Side-chain replacements in a minibinder against a Sulfuriflexus S24 family peptidase

The target was an S24 family peptidase from Sulfuriflexus, possibly a single domain of the full protein. Its binding site consisted mainly of beta strands, with adjoining loops. All structures and binding effects described here were predicted by computation, and none was measured experimentally.

Target sequence: MSGGCTSDVTEPFALQALGDSMEPEFEDGAIIIVDQAAPCGNGSYVVLDYQGETHFRQYVEEDGKKYMRPLNTAYETVELAEPFSVRGVVIQKYFKRKRTHYDWTTKEIAVARVTS

Starting binder, 83 residues: NLRPIAYFIFEDEKEAKEAMEKLKEKLKEYGRDPGSVRFFDAPIRGKKYYIFFVILPNEEEVEDVKEAYEEIEKEKVKEEENQ

This is the structural model for those sequences.
Amino acid sequence: MSGGCTSDVTEPFALQALGDSMEPEFEDGAIIIVDQAAPCGNGSYVVLDYQGETHFRQYVEEDGKKYMRPLNTAYETVELAEPFSVRGVVIQKYFKRKRTHYDWTTKEIAVARVTS
Amino acid sequence: NLRPIAYFIFEDEKEAKEAMEKLKEKLKEYGRDPGSVRFFDAPIRGKKYYIFFVILPNEEEVEDVKEAYEEIEKEKVKEEENQ
């Protein structure tokens, strides 16, 4: 009996992060667990679709504007214009036998300003 | 950026571990390294899930792992019919 066989949009999914755009927090090859039902908020790490491509970024809200921000500062932050779609919020990372949990529902999170 | 992986989700730990061990055995039969299988739990909104996945060097192997798992499920159904 497999408990996850029914169509349940709240079931998590997993992907492997490749490259360095989300370093230092997400190393190349890290596995991310994504919660499709979690609300995304400022500072959340998200998988989102924008302009025909799927991205793994930090979601940022600042001064009434929305952004997708790579954690590696060598890469460009992009302002999000409608339409875009968040597939889900990263709640767990697995890398080199270590697990990291991300809880975006109850914590104050310091989010660096996009504009300085 | 993002790469699909072969992953399998269960709500029961024993069921998850049994499936994982059968997958490792099937991968050996296919000549694949079973050592890339990893297992963990993920609590999500008060419900605990048990997940295992296979870390592979290339994307083509994801489909091979999915095929191996489908065979395990087919064998499980046949065993139930024979009881």

The binder's first strand ran along the target from Glu11 to Leu18, while its second and third strands faced Ile31, Ile33 and the stretch from Ile91 to Arg99. Each design was built from, and compared with, the best so far, called the reference. Replacements were always in the binder, and residues given in three-letter form belong to the target unless stated otherwise.

The first design changed asparagine 1 to glutamine, tyrosine 7 to phenylalanine and glutamate 73 to valine. The asparagine shared a backbone hydrogen bond with Leu18, the tyrosine lay against Phe13 and Ala14, and the glutamate had no lasting target contact. The design was predicted to bind worse. Although the new residues added packing against Leu18 and Pro12, the binder's Asp41 lost its bonds to Gln92 and Arg99, which may have outweighed those gains.

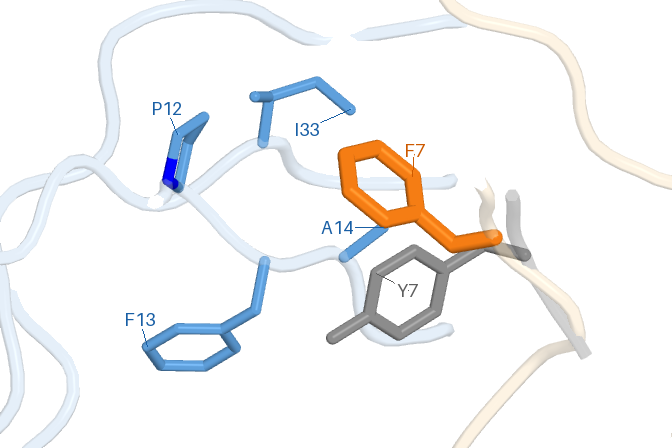
Tyrosine 7 to phenylalanine near Pro12, Phe13, Ala14 and Ile33, with the old side chain gray, the new one orange and target residues blue. Only one of the repeated predictions is pictured each time, with dashes for its possible hydrogen bonds; the description keeps to bonds found in a majority of the models.

Next came tyrosine 7 to threonine, arginine 38 to glycine, phenylalanine 53 to tyrosine and, away from the interface, glutamate 59 to aspartate. The tyrosine had covered Phe13 and Ala14, the arginine had hydrogen-bonded to Tyr94, and the phenylalanine had touched Ile31 and Tyr94. These replacements were predicted to weaken binding greatly. No reliable placement emerged, though threonine plausibly covered too little nonpolar surface.

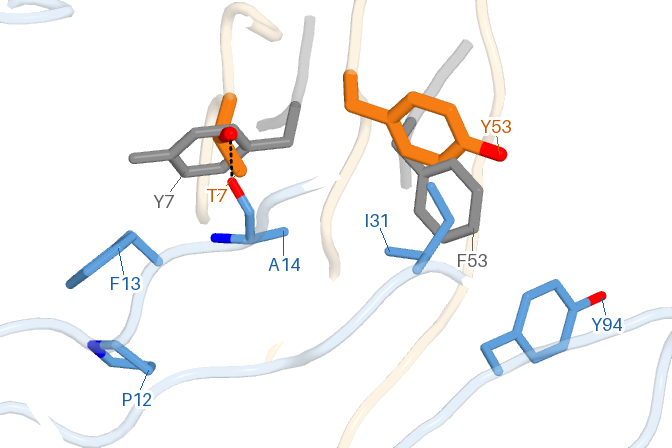
Tyrosine 7 to threonine and phenylalanine 53 to tyrosine, with Phe13, Ala14, Ile31 and Tyr94.

Another design combined isoleucine 9 to glycine, phenylalanine 10 to methionine and glutamate 15 to aspartate. Only the isoleucine had steady target contacts, with Glu11 and Pro12. This was a poorer predicted binder, and its position was uncertain. Glycine offers no side chain to Pro12 and tends to loosen a strand.

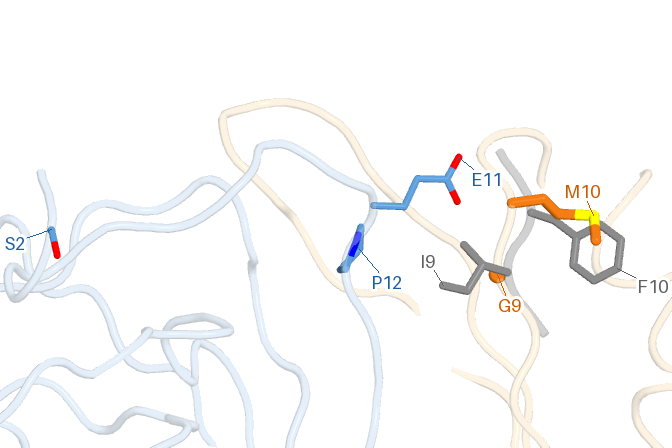
Isoleucine 9 to glycine and phenylalanine 10 to methionine, near Glu11 and Pro12.

Arginine 3 to proline was tried with isoleucine 9 to glutamine, glutamate 15 to glutamine and arginine 38 to leucine. Arginine 3 had bonded to Gln16 and rested on Leu18, while positions 9 and 38 had met Pro12 and Tyr94. The set was predicted to destabilize the complex severely. No dependable structure resulted, but proline lacks the amide hydrogen used in strand pairing and may have disrupted the backbone link to Gln16.

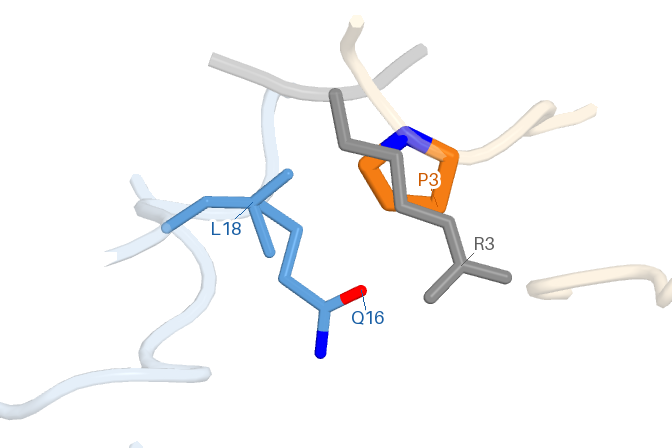
Arginine 3 to proline beside Gln16 and Leu18.

The following design carried arginine 3 to glutamate, isoleucine 5 to leucine, isoleucine 9 to methionine and aspartate 41 to glutamate. The first three positions lined the target strand, with isoleucine 5 also reaching Ile31, and the aspartate formed a salt bridge with Arg99. It was predicted to bind far worse, without a settled orientation. The charge reversal or the loss of two strand-favoring isoleucines could have been responsible.

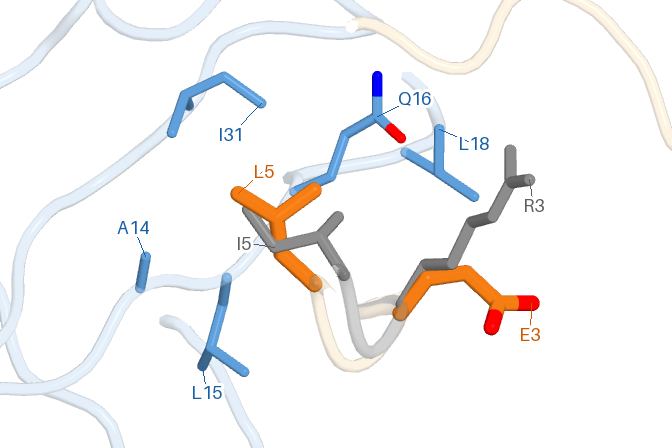
Isoleucine 5 to leucine and arginine 3 to glutamate, with Ala14, Leu15, Gln16, Leu18 and Ile31.

Arginine 38 to glutamate, phenylalanine 40 to alanine and phenylalanine 53 to tyrosine were then combined. The arginine had bonded to Tyr94 close to the like-charged Arg97. Phenylalanine 40 had touched Ile33, Gln92 and Arg99, and phenylalanine 53 had touched Ile31 and Tyr94. Together they were predicted to stabilize the complex, and this design became the reference. Glutamate kept the Tyr94 bond, alanine only grazed Gln92, and tyrosine retained Ile31. Relief of charge repulsion was a plausible contributor, although no replacement was tested alone.

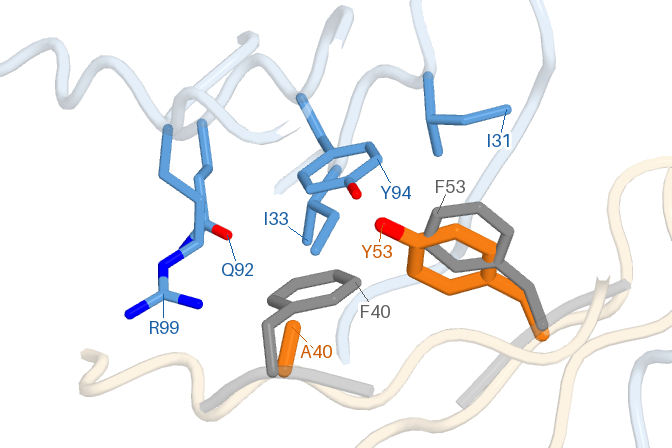
Phenylalanine 40 to alanine and phenylalanine 53 to tyrosine, among Ile31, Ile33, Gln92, Tyr94 and Arg99.

The next replacements were arginine 3 to glutamine, tyrosine 7 to phenylalanine, isoleucine 9 to glutamate and isoleucine 55 to phenylalanine. The old side chains had rested on Leu18, Phe13, Pro12 and Ile31, respectively. The result was a much poorer predicted binder that could not be placed with confidence. Glutamate may have been repelled by Glu11, and a ring at position 55 may have crowded Ile31.

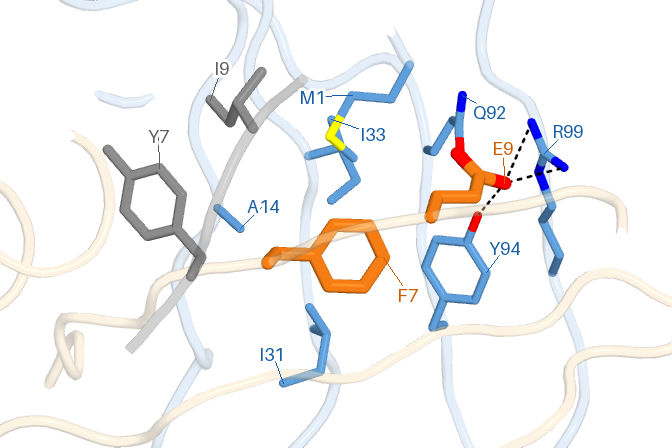
Tyrosine 7 to phenylalanine and isoleucine 9 to glutamate, with target residues including Ala14, Ile31 and Ile33.

Leucine 2 to threonine accompanied isoleucine 9 to tyrosine, glutamate 38 to tryptophan and isoleucine 44 to phenylalanine. The leucine had nestled against Leu15, Val47 and Phe56, the glutamate had bonded to Tyr94, and both isoleucines had touched Pro12. The combination was predicted to weaken binding. The binder shifted, and although both new rings at positions 9 and 44 kept Pro12, threonine missed Val47 and tryptophan left Tyr94. Poorer nonpolar burial at position 2 probably contributed.

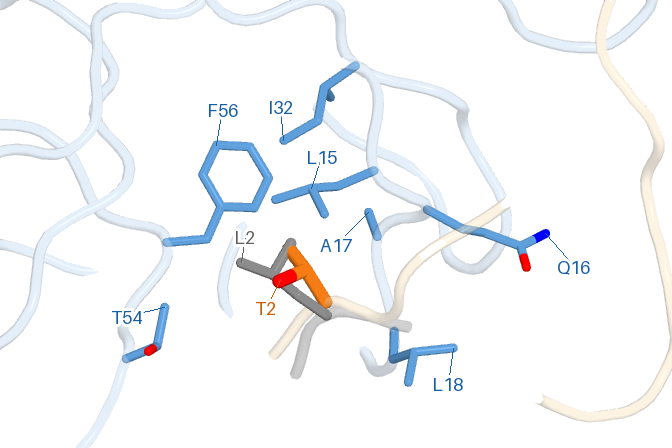
Leucine 2 to threonine near Leu15, Gln16 and Phe56.

A further design introduced tyrosine 7 to aspartate, glutamate 38 to glycine, alanine 40 to isoleucine and the remote glutamate 73 to valine. The tyrosine had lain on Phe13 and Ala14, the glutamate on Tyr94, and the alanine lightly on Gln92. It was predicted to bind worse. Aspartate bonded to the Ala14 backbone and isoleucine reached Ile33, but these apparently did not repay the loss of Phe13 and Tyr94 from positions 7 and 38.

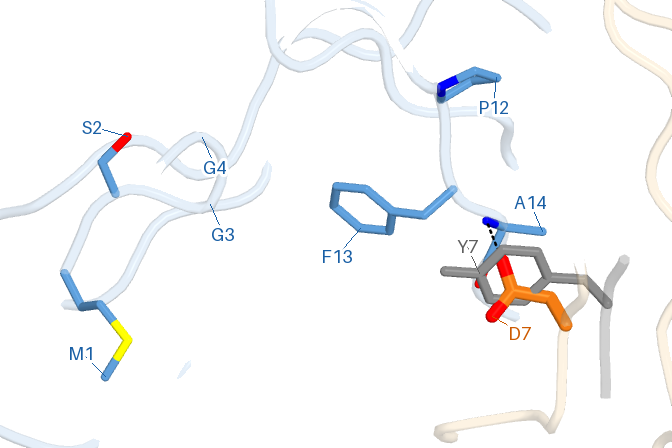
Tyrosine 7 to aspartate near Pro12, Phe13 and Ala14.

Tyrosine 7 to threonine was then paired with arginine 45 to lysine. The tyrosine had covered Phe13 and Ala14, and the arginine had formed a salt bridge with Asp35 while touching Ala37. The pair was predicted to destabilize the complex sharply, leaving no trustworthy arrangement. Threonine again removed nonpolar bulk, and lysine, although positive, cannot reproduce arginine's paired hydrogen bonds to a carboxylate.

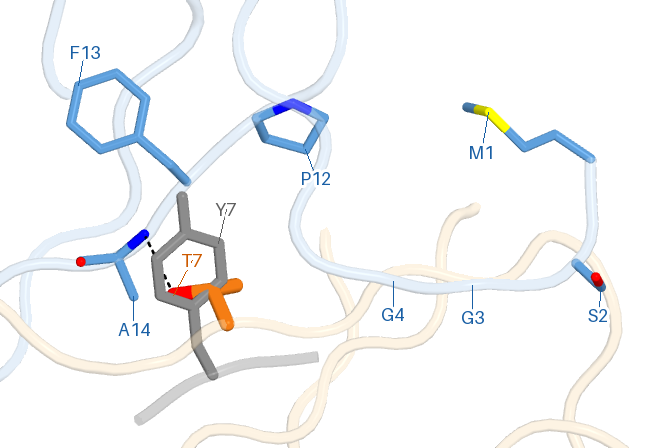
Tyrosine 7 to threonine beside Pro12, Phe13 and Ala14.

Asparagine 1 to glutamine and tyrosine 7 to phenylalanine returned with arginine 45 to asparagine, altering residues that had met Leu18, Phe13 and Asp35, respectively. This was a poorer predicted binder. Phenylalanine added Pro12 and Ile33, but the short, neutral asparagine scarcely reached Asp35, so the missing salt bridge was a likely cost.

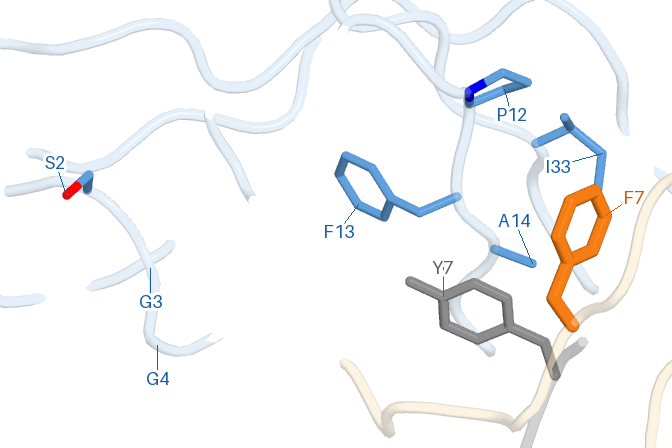
Tyrosine 7 to phenylalanine with Pro12, Phe13, Ala14 and Ile33.

Leucine 2 to glutamate, glutamate 38 to glutamine and isoleucine 51 to threonine followed. The leucine had contacted Leu15, Val47 and Phe56, the glutamate Tyr94, and the isoleucine Pro12 and Ile33. The design was predicted to bind much worse, and its docking was unresolved. Placing a charge and a hydroxyl against two nonpolar patches was probably unfavorable.

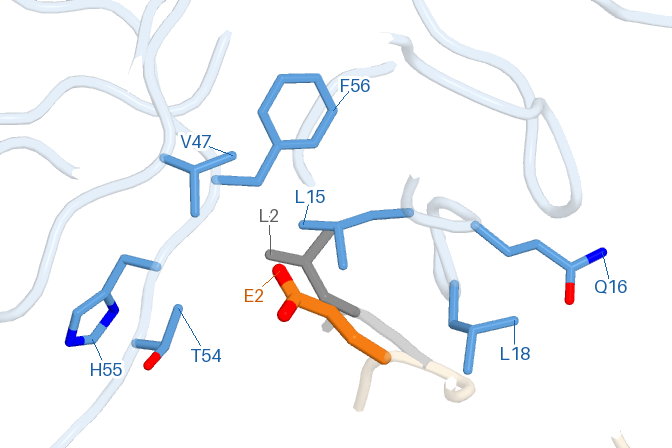
Leucine 2 to glutamate facing Leu15, Val47 and Phe56.

Another set comprised asparagine 1 to glycine, isoleucine 5 to valine, tyrosine 7 to leucine and proline 43 to isoleucine. The asparagine had paired with Leu18, the isoleucine had touched Ala14, Leu15 and Ile31, the tyrosine had covered Phe13 and Ala14, and the proline had no regular partner. These replacements were predicted to strengthen binding and were all carried into a new reference. The binder shifted, with glycine keeping its backbone bond, valine trading Ile31 for Gln16, and leucine adding Ile33. Isoleucine 43 touched Gln92 through a backbone hydrogen bond and packed against His101. Closer fitting of both strands may explain the gain.

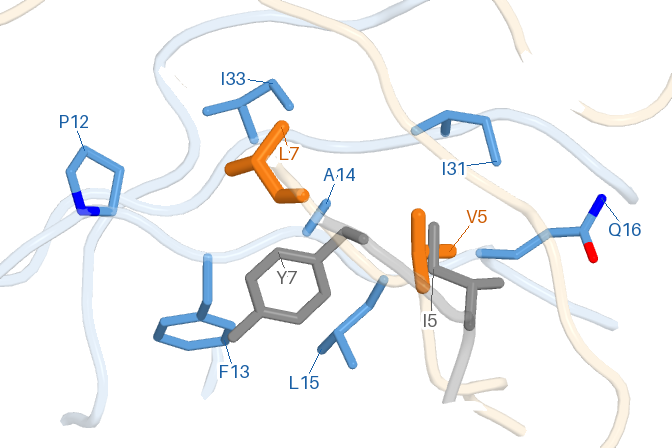
Tyrosine 7 to leucine and isoleucine 5 to valine, with Phe13, Ala14, Leu15, Gln16 and Ile33.

Glycine 1 to valine, isoleucine 9 to arginine and alanine 40 to valine altered residues now contacting Leu18, Pro12 and Tyr94, respectively. The design was a far poorer predicted binder. All three kept their partners, but the binder's Ile43 lost its Gln92 bond and its Ile51 left Tyr94. Extra bulk at position 40 may have displaced them, though the contacts hardly explained so large a drop.

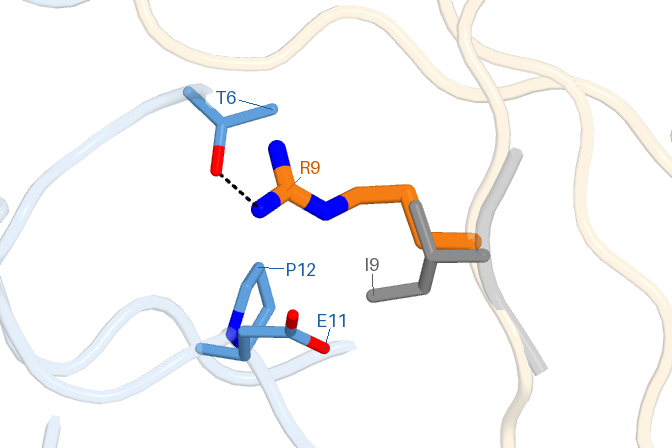
Isoleucine 9 to arginine near Glu11 and Pro12.

Alanine 42 to asparagine was tested with isoleucine 55 to leucine. The alanine had brushed Gln92 and Tyr94, and the isoleucine had rested on Ile31. The pair was predicted to weaken binding markedly. Leucine kept Ile31 and asparagine bonded to Gln92, but the binder's Ile43 lost both Gln92 and His101, suggesting that a larger residue at position 42 disturbed its neighbor.

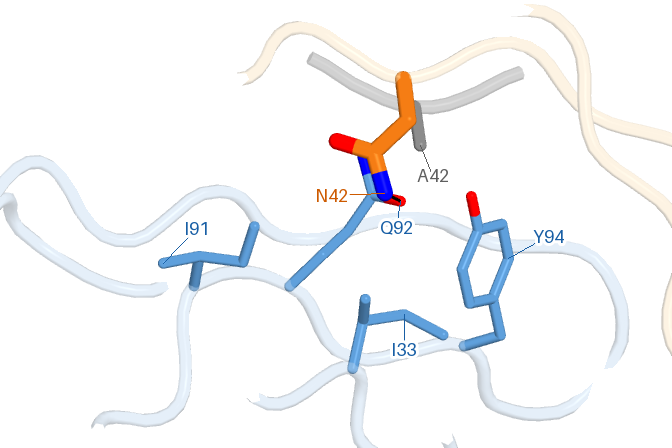
Alanine 42 to asparagine among Ile33, Ile91, Gln92 and Tyr94.

Isoleucine 55 to proline was combined with glutamate 59 to glutamine. The isoleucine had contacted Ile31, while the glutamate lay outside the interface. This design was predicted to bind better and became the reference. Proline met Gln16 instead, as did the side chain of the binder's Arg3, while its Tyr53 left Tyr94. A compact residue may have allowed closer packing around Gln16, but an indirect effect of position 59 could not be excluded.

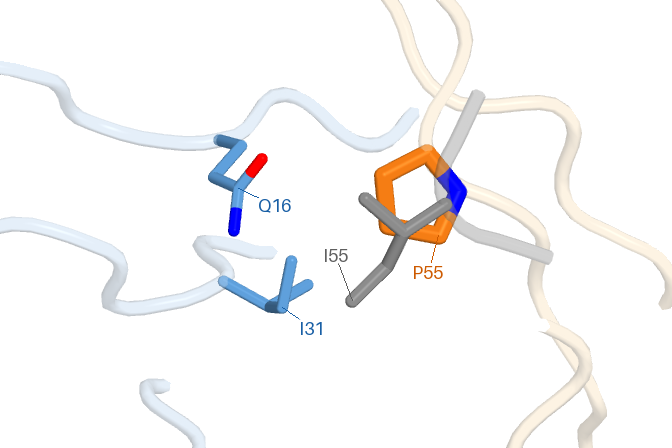
Isoleucine 55 to proline near Gln16 and Ile31.

Then came arginine 3 to glutamate, aspartate 41 to proline and alanine 42 to methionine. The arginine had engaged Gln16 and Leu18, the aspartate had bridged to Arg99, and the alanine had grazed Gln92, Tyr94 and Arg99. The set was predicted to destabilize the complex greatly. Backbone bonds to Gln16 and Tyr94 survived, but the additional Gln16 hydrogen bond and the salt bridge vanished, and methionine made only glancing contacts. Backbone pairing alone was apparently insufficient.

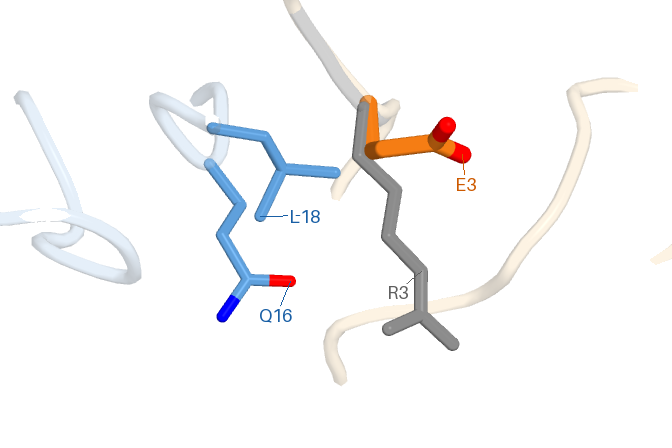
Arginine 3 to glutamate beside Gln16 and Leu18.

Leucine 7 to asparagine and tyrosine 53 to arginine replaced residues that had covered Phe13, Ala14, Ile33 and Ile31 between them. The design was predicted to bind far worse, with no credible binding mode. Both replacements presented strongly polar groups to a nonpolar surface, which probably discouraged its burial.

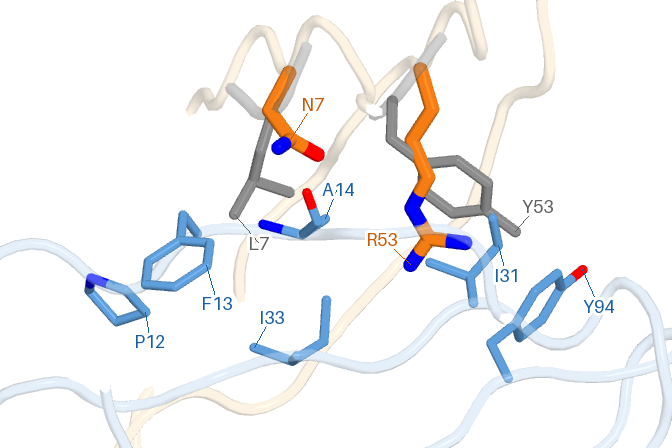
Leucine 7 to asparagine and tyrosine 53 to arginine, with Phe13, Ala14, Ile31, Ile33 and Tyr94.

Valine 5 to threonine, leucine 7 to isoleucine and isoleucine 9 to threonine were tried with the remote lysine 66 to glutamine. The valine had lain along Ala14 to Gln16, the leucine on Phe13, Ala14 and Ile33, and the isoleucine on Pro12. This was a poorer predicted binder. Threonine 5 gained a bond to the Gln16 backbone, but position 7 lost Ile33 and position 9 lost Pro12, suggesting that nonpolar reach mattered more.

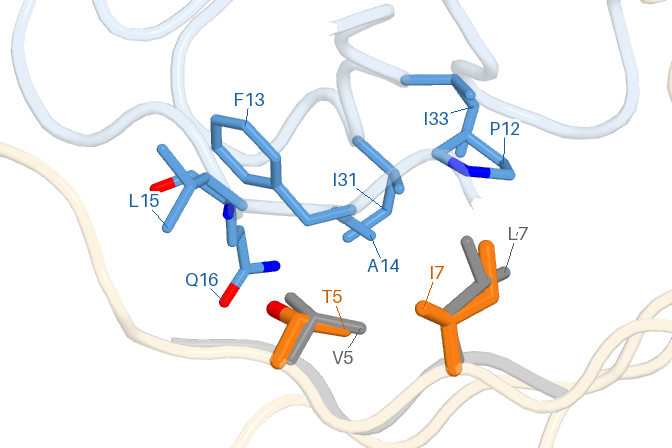
Leucine 7 to isoleucine and valine 5 to threonine, with Phe13, Ala14, Leu15, Gln16 and Ile33.

The best design overall was the reference established with proline 55. Its interface was modelled with confidence, and it was predicted to bind far better than the starting design. Its binder replacements were Gly1, Val5, Leu7, Glu38, Ala40, Ile43, Tyr53, Pro55 and Gln59, of which Glu38 no longer made a steady target contact.

Final sequence: GLRPVALFIFEDEKEAKEAMEKLKEKLKEYGRDPGSVEFADAIIRGKKYYIFYVPLPNQEEVEDVKEAYEEIEKEKVKEEENQ

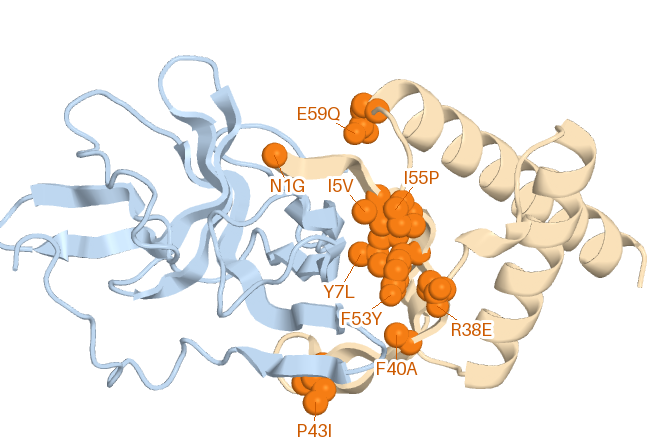
The final complex, with the target pale blue, the binder pale orange and side chains that differ from the start as orange spheres.

Because replacements came in groups, preferences at single positions remained inferences. The predictions favored a first strand paired with the backbone of Gln16 and Leu18, carrying arginine at position 3 and aliphatic side chains around it: leucine 2 for Leu15 and Phe56, valine 5 for Ala14 and Leu15, leucine 7 for Phe13 and Ile33, and isoleucine 9 for Pro12. Elsewhere they favored aspartate 41 and arginine 45 for salt bridges with Arg99 and Asp35, isoleucines at 43, 44 and 51 for His101, Ile91 and Tyr94, an aromatic ring at 53 for Ile31, and a compact proline at 55 for Gln16. They argued against enlarging alanines 40 and 42, giving up either salt bridge or arginine 3, and placing small polar or charged side chains at the nonpolar positions 2, 7 and 9.